# Antibody Fv variants against a gammaproteobacterial phosphoesterase

Target, a phosphoesterase from Gammaproteobacteria: MKVGIISDTHGLLRPEAVAALQGCERIIHAGDIGKGDIVQHVSAIAPVQVVSGNNDVGMPWADSVADVLHFDLEGWPTLLVHDIADVPAALRSDTRLVITGHSHKPLIQWRRDCLYINPGSAGRRRFKLPVTLVLLDVQPKALQPELIHLVP

Starting Fv, numbered sequentially along each chain: VH: QVQLVQSGGEVKKPGASVKVSCKASGYYFEEYDISWVRQAPGQGLEWMGWIRPFTGKTNYEQKFQGRVTMTTDTSTGTAYMELRSLTSDDTAVYYCARMPEGESGGGNNRPMDVWGQGTTVTVSS VL: DIQLTQSPDSLAVSLGERATINCKSSQSLFFFLNQKNYLAWYQQKPGQPPKLLIYWASTRESGVPDRFSGSGSGTDFTLTISSLQAEDVAVYYCQQSLSGKLTFGGGTKVDIK

Nothing was measured in the lab; every structure and effect described here was predicted by computation.

## 1. Heavy-chain T55N

In CDR-H2, T55 grazed target D86. The variant scored above the starting design and became the template. N55 lay against target D67 instead, where its amide may have offered the carboxylate a better polar partner.

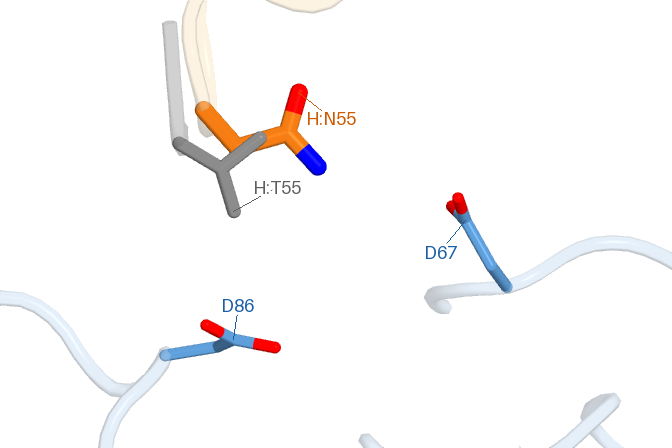
Heavy-chain T55N near target D67 and D86, with the old side chain gray, the new one orange and target residues blue. Each close-up shows one of several predicted models, with close polar atoms joined by dashes; the text counts only contacts that most of the models share.

## 2. Heavy-chain F54H, N55A and S104Y

F54 in CDR-H2 packed against target V68, H70, L79, D86 and P88. N55 brushed D67, and S104 in CDR-H3 brushed V48 and Q49. The modelled interaction got much weaker, leaving no reliable pose. A polar imidazole may have suited the largely hydrophobic patch poorly, though its effect was not isolated.

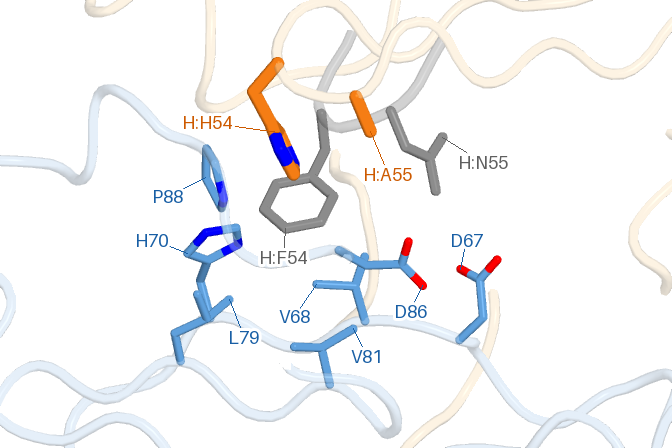
Heavy-chain F54H and N55A beside target D67, V68, H70, L79 and P88.

## 3. Heavy-chain E30R, R52Q and S104L

E30 in CDR-H1 skimmed target H70, while R52 in CDR-H2 formed a salt bridge with D67 and rested on V68. S104 lightly touched V48 and Q49. This was a far poorer predicted binder, with no dependable placement. Neutral glutamine could not have kept the salt bridge, one possible cause.

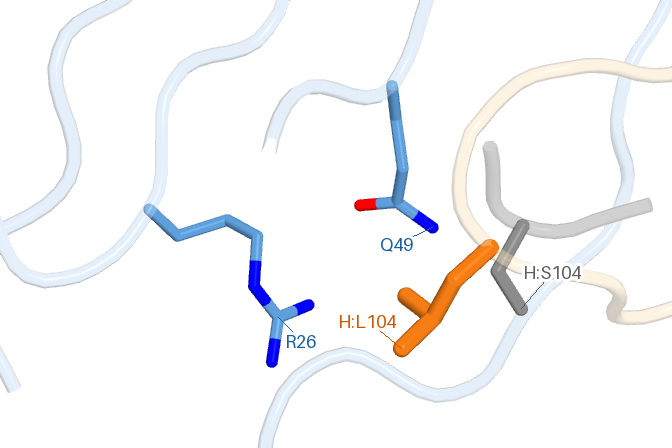
Heavy-chain S104L with target R26 and Q49.

## 4. Heavy-chain E31D and S104H, light-chain S99R

Heavy-chain E31 in CDR-H1 leaned on target H70 and R92, forming a salt bridge with the latter. S104 grazed V48 and Q49, and light-chain S99 in CDR-L3 grazed D63. The combination was predicted to be strongly deleterious. Its pose was too uncertain to explain why.

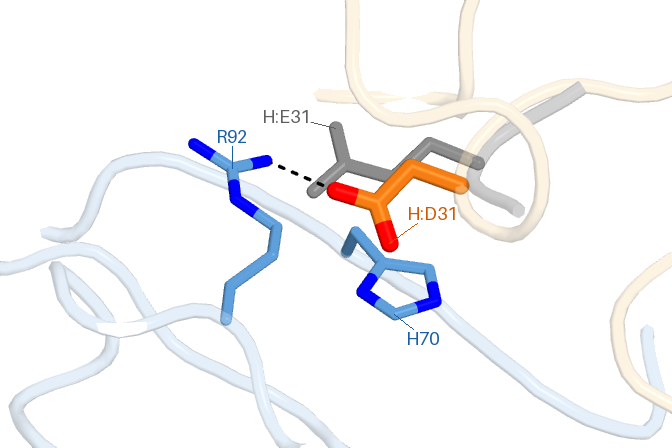
Heavy-chain E31D with target H70 and R92.

## 5. Heavy-chain R52K, G102K and S104V

R52 paired with target D67 and lay on V68. In CDR-H3, G102 brushed A66 and L69, and S104 brushed V48 and Q49. The variant scored below the template and had no trustworthy pose. Lysine kept the charge at 52, so the loss may have reflected arginine's hydrogen-bonding geometry or crowding in CDR-H3.

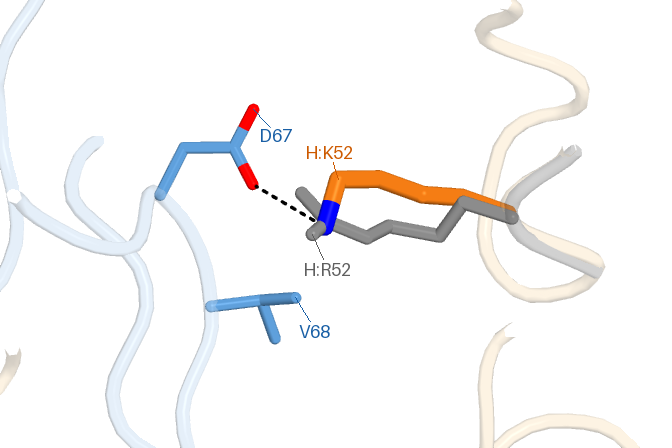
Heavy-chain R52K with target D67 and V68.

## 6. Heavy-chain Y28H and G107V, light-chain F31I

Heavy-chain Y28 in CDR-H1 packed against target R92, and G107 in CDR-H3 skimmed S64 and A66. Light-chain F31 in CDR-L1 covered S64 and V65. By the model, this variant was much less likely to bind, and its position was unresolved. Replacing two large aromatic rings may have cost packing, while valine may have stiffened CDR-H3.

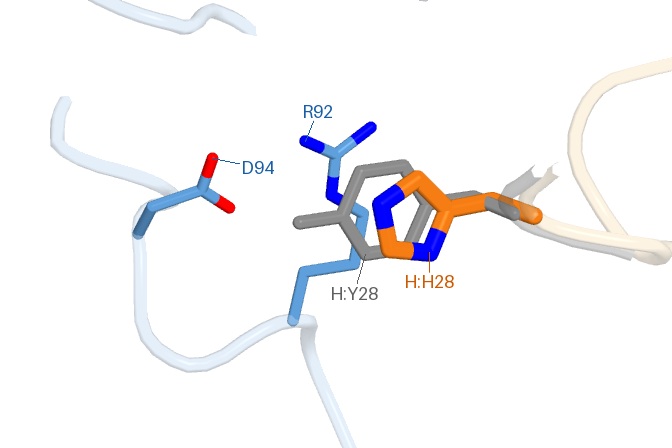
Heavy-chain Y28H with target R92 and D94.

## 7. Heavy-chain E30I, E103S and G105N

All three had only glancing contacts: E30 with target H70 and, in CDR-H3, E103 with L69 and G105 with V48 and V50. The modelled interaction got stronger, and this variant became the template.

I30 packed against target P88, S103 stayed near L69, and N105 brushed V48 and Q49. Heavy-chain F54 also reached V81 and S104 gained a backbone hydrogen bond to Q49, while G106 and N108 lost their hydrogen bonds to A66. Added hydrophobic packing plausibly helped, as might shedding two negative charges near an aspartate-bearing surface.

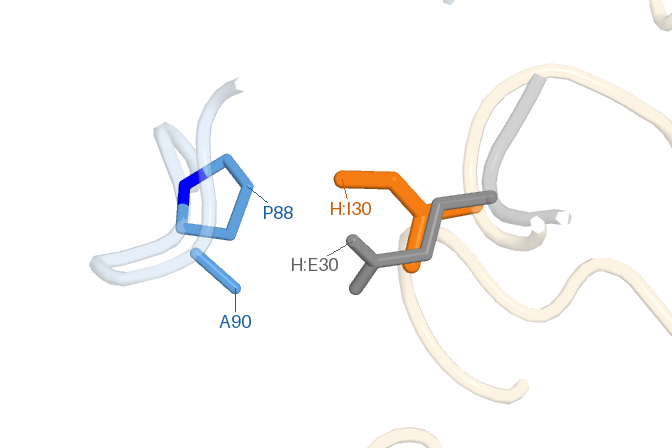
Heavy-chain E30I with target P88 and A90.

## 8. Heavy-chain E101P, light-chain Y38L and L98Y

Heavy-chain E101 in CDR-H3 rested on target V68 and hydrogen-bonded to H70. Light-chain Y38 in CDR-L1 had no steady target contact, and L98 in CDR-L3 made a backbone hydrogen bond to S64. Together the substitutions were predicted to be beneficial, and all three entered the template.

P101 kept target V68 but gave up the H70 bond, and heavy-chain R52 came off V68. Light-chain Y98 preserved the S64 bond, while L38 remained out of steady contact. These contacts did not explain the gain; proline may have helped hold CDR-H3 in shape.

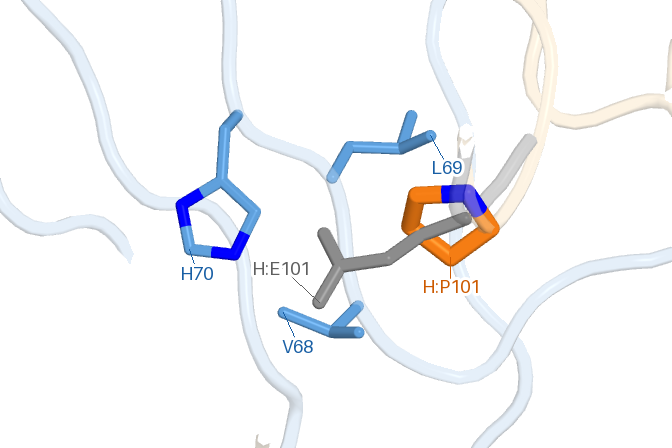
Heavy-chain E101P with target V68, L69 and H70.

## 9. Heavy-chain G102P, S104R and P111S

Within CDR-H3, G102 grazed target A66 and L69, S104 grazed V48 and Q49, and P111 made no lasting target contact. The variant scored far below the template. P102 packed on L69, and S111 also lacked steady contact. R104 made a backbone hydrogen bond to Q49 but sat near target R26, so charge repulsion may have added to a disturbed loop shape.

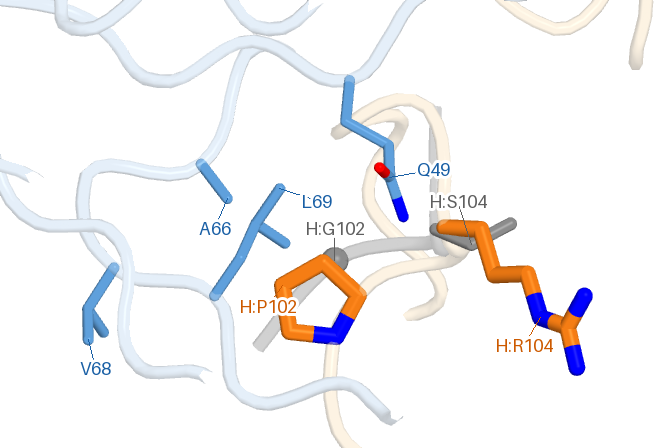
Heavy-chain S104R and G102P with target Q49, A66, V68 and L69.

## 10. Heavy-chain E31D, S104A and N108L

E31 lay on target H70 and paired with R92. In CDR-H3, S104 skimmed V48 and Q49, and N108 skimmed S64. The result was a much poorer predicted binder. Yet D31 kept both contacts and added a hydrogen bond to H70, A104 brushed Q49 and L69, and L108 stayed by S64. The contacts left the drop unexplained.

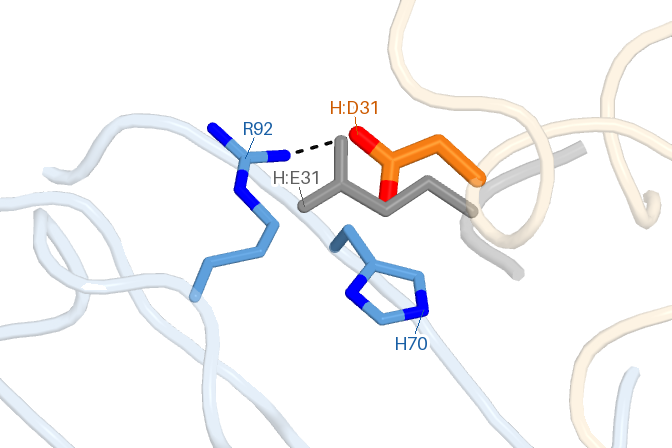
Heavy-chain E31D beside target H70 and R92.

## 11. Heavy-chain N55L and G102T, light-chain G100L

Heavy-chain N55 by now hydrogen-bonded to target D67, and G102 grazed A66 and L69. Light-chain G100 in CDR-L3 made a backbone hydrogen bond to D63. The modelled interaction got weaker.

The pose shifted. Heavy-chain L55 packed against target D67, V68 and D86, while T102 packed against A66 and L69 and formed a backbone hydrogen bond with H70. Light-chain L100 only skimmed D63. The new contacts apparently did not repay the lost bonds to the two aspartates.

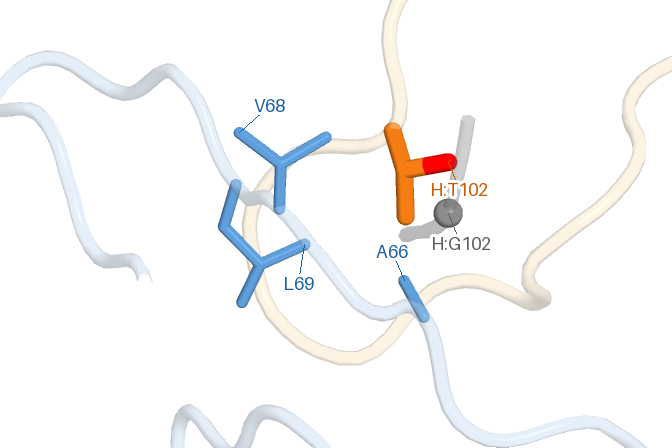
Heavy-chain G102T with target A66, V68 and L69.

## 12. Heavy-chain R52N and N108S, light-chain G100R

Heavy-chain R52 held its salt bridge with target D67, N108 brushed S64, and light-chain G100 bonded to D63 through its backbone. The model rated this variant less likely to bind. N52 merely grazed D67 and V68, and R100 rested on D63 without a salt bridge or the former bond. Those losses probably outweighed the packing and backbone hydrogen bond that S108 gained at S64.

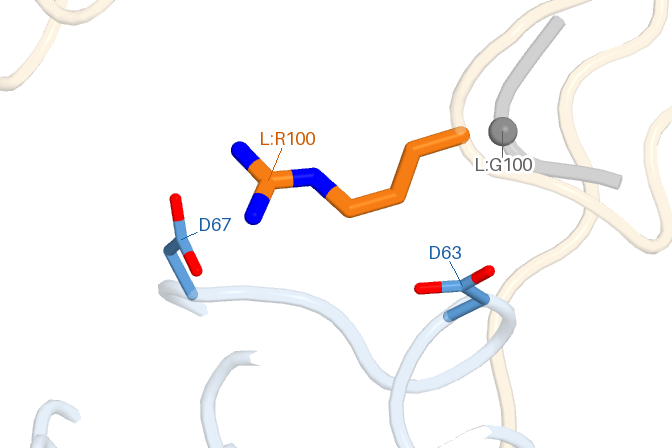
Light-chain G100R with target D63 and D67.

## 13. Heavy-chain Y28I, E31D and F54L

Y28 packed against target R92, and E31 contacted H70 and paired with R92. F54 spanned V68, H70, L79, V81, D86 and P88. The set was predicted to be strongly deleterious. I28 and D31 both held on to R92, but D31 left H70 and L54 retained only P88. Light-chain Y98 also lost its S64 bond. Leucine's poor coverage of the patch was a likely contributor.

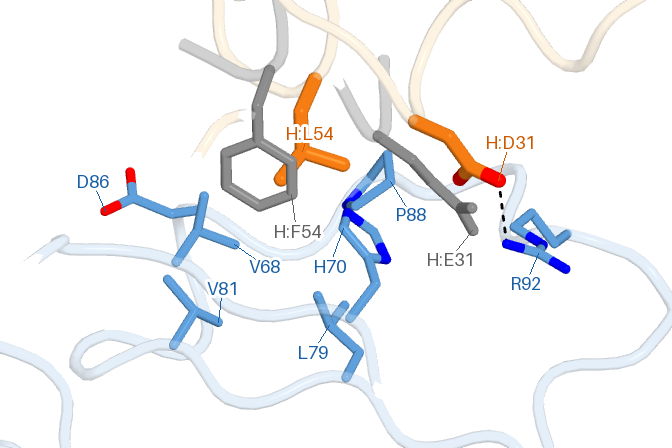
Heavy-chain F54L and E31D with target V68, H70, L79, V81, P88 and R92.

## 14. Heavy-chain S104R

S104 sat lightly against target V48 and Q49. With arginine as the only change, the variant scored below the template. R104 packed against target D67 and formed a salt bridge there, which alone would not explain a loss. A long side chain may have been hard to accommodate without rearranging the interface.

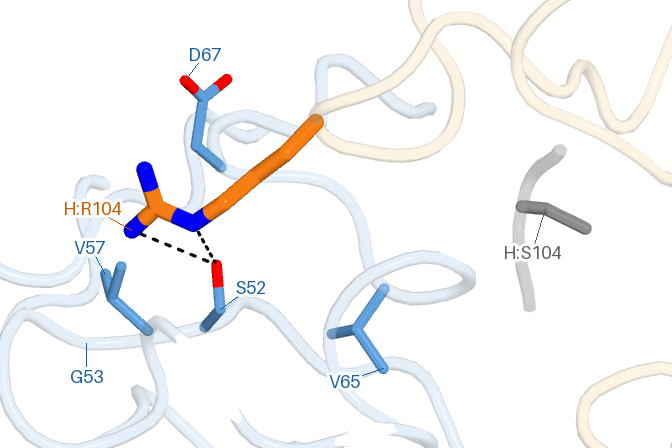
Heavy-chain S104R near target V65 and D67, with the old binder laid onto the new pose.

## 15. Heavy-chain G102P

G102 made glancing contact with target A66 and L69. Proline alone gave a poorer predicted binder. It packed against both residues, while heavy-chain R52 regained V68 and N108 hydrogen-bonded to the S64 backbone. Since variants with lysine or threonine here also fell, the loop may have needed glycine's small size or backbone freedom.

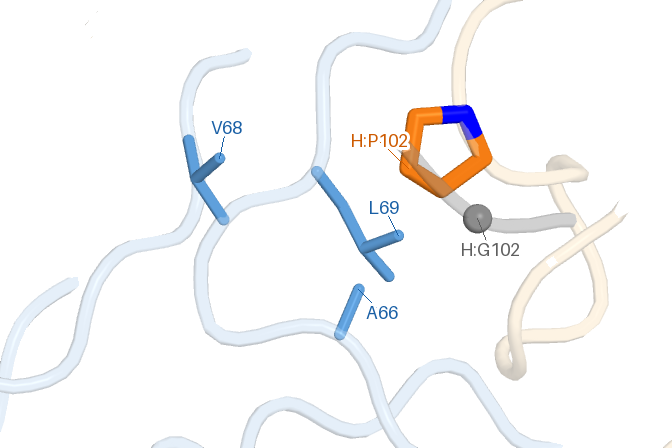
Heavy-chain G102P with target A66, V68 and L69.

## 16. Light-chain F31P

F31 lay against target S64. The modelled interaction became much weaker with proline. P31 hardly reached S64, and light-chain Y98 lost its backbone hydrogen bond there. The aromatic ring probably helped seat the light chain on this residue, consistent with the earlier drop in the variant carrying isoleucine.

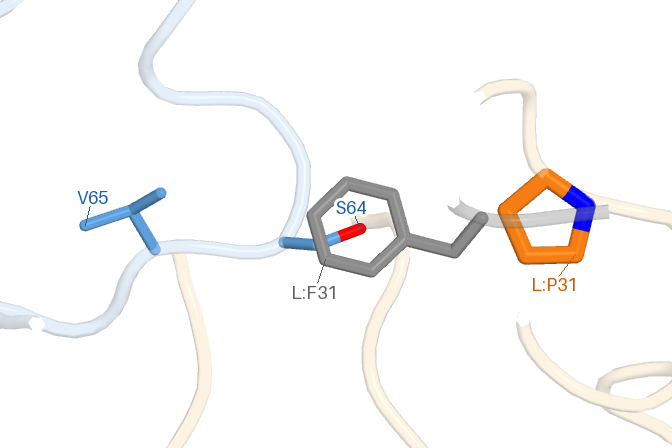
Light-chain F31P with target S64 and V65.

## 17. Heavy-chain F54T

F54 covered target V68, H70, L79, V81, D86 and P88. Threonine made binding far less likely, by the model, and no credible pose remained. As variants with histidine or leucine had also fallen sharply, the patch appeared to need a large, nonpolar ring.

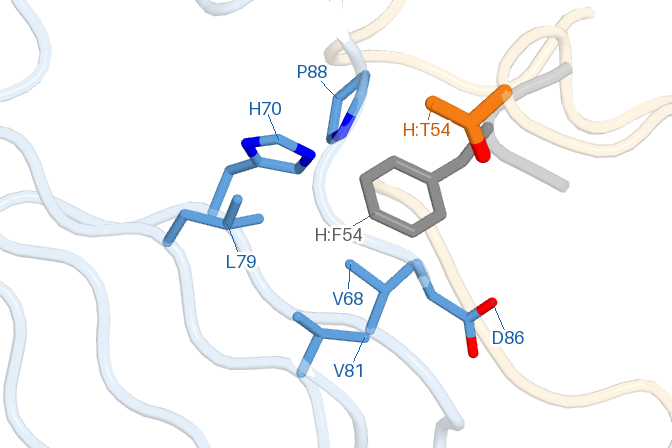
Heavy-chain F54T with target V68, H70, L79, V81, D86 and P88.

## The resulting design

Variant 8 was the best overall, scoring far above the start with a confidently predicted interface. It carried heavy-chain E30I, T55N, E101P, E103S and G105N, and light-chain Y38L and L98Y.

Its sequence: VH: QVQLVQSGGEVKKPGASVKVSCKASGYYFIEYDISWVRQAPGQGLEWMGWIRPFNGKTNYEQKFQGRVTMTTDTSTGTAYMELRSLTSDDTAVYYCARMPPGSSNGGNNRPMDVWGQGTTVTVSS VL: DIQLTQSPDSLAVSLGERATINCKSSQSLFFFLNQKNLLAWYQQKPGQPPKLLIYWASTRESGVPDRFSGSGSGTDFTLTISSLQAEDVAVYYCQQSYSGKLTFGGGTKVDIK

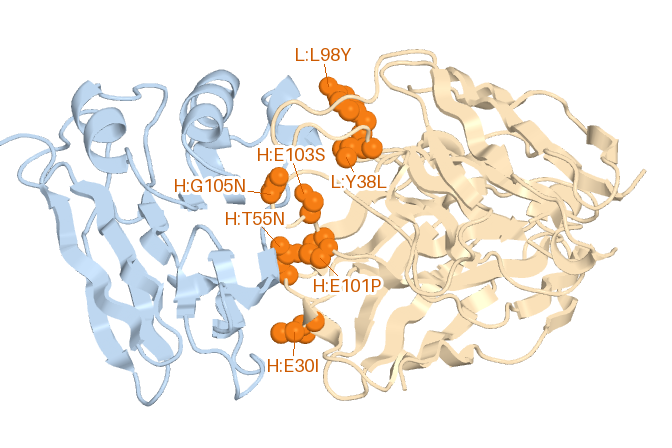
The final complex, with the target pale blue, the binder pale orange and side chains that differ from the start as orange spheres.

## What this target wants from a binder

The predictions favored phenylalanine at heavy-chain 54, against the patch around target V68, L79, V81 and P88, with P101 also on V68. They favored polar partners beside it: heavy-chain R52 and N55 for target D67, and E31 for R92, where Y28 also packed. Of these four, only N55 was tested alone.

On the light chain, they favored an aromatic ring at 31 against target S64, and backbone hydrogen bonds from Y98 to S64 and G100 to D63. Hydrophobic F32 covered target G36 and Q40, and L33 covered V39 and V50, though neither was varied.

The predictions disfavored shrinking heavy-chain F54 or light-chain F31, and replacing heavy-chain G102 or S104 despite their faint contacts. Every variant that altered heavy-chain E31 or R52, or light-chain G100, also scored lower, always alongside other substitutions. Extra packing or a new salt bridge did not by itself make a better predicted binder.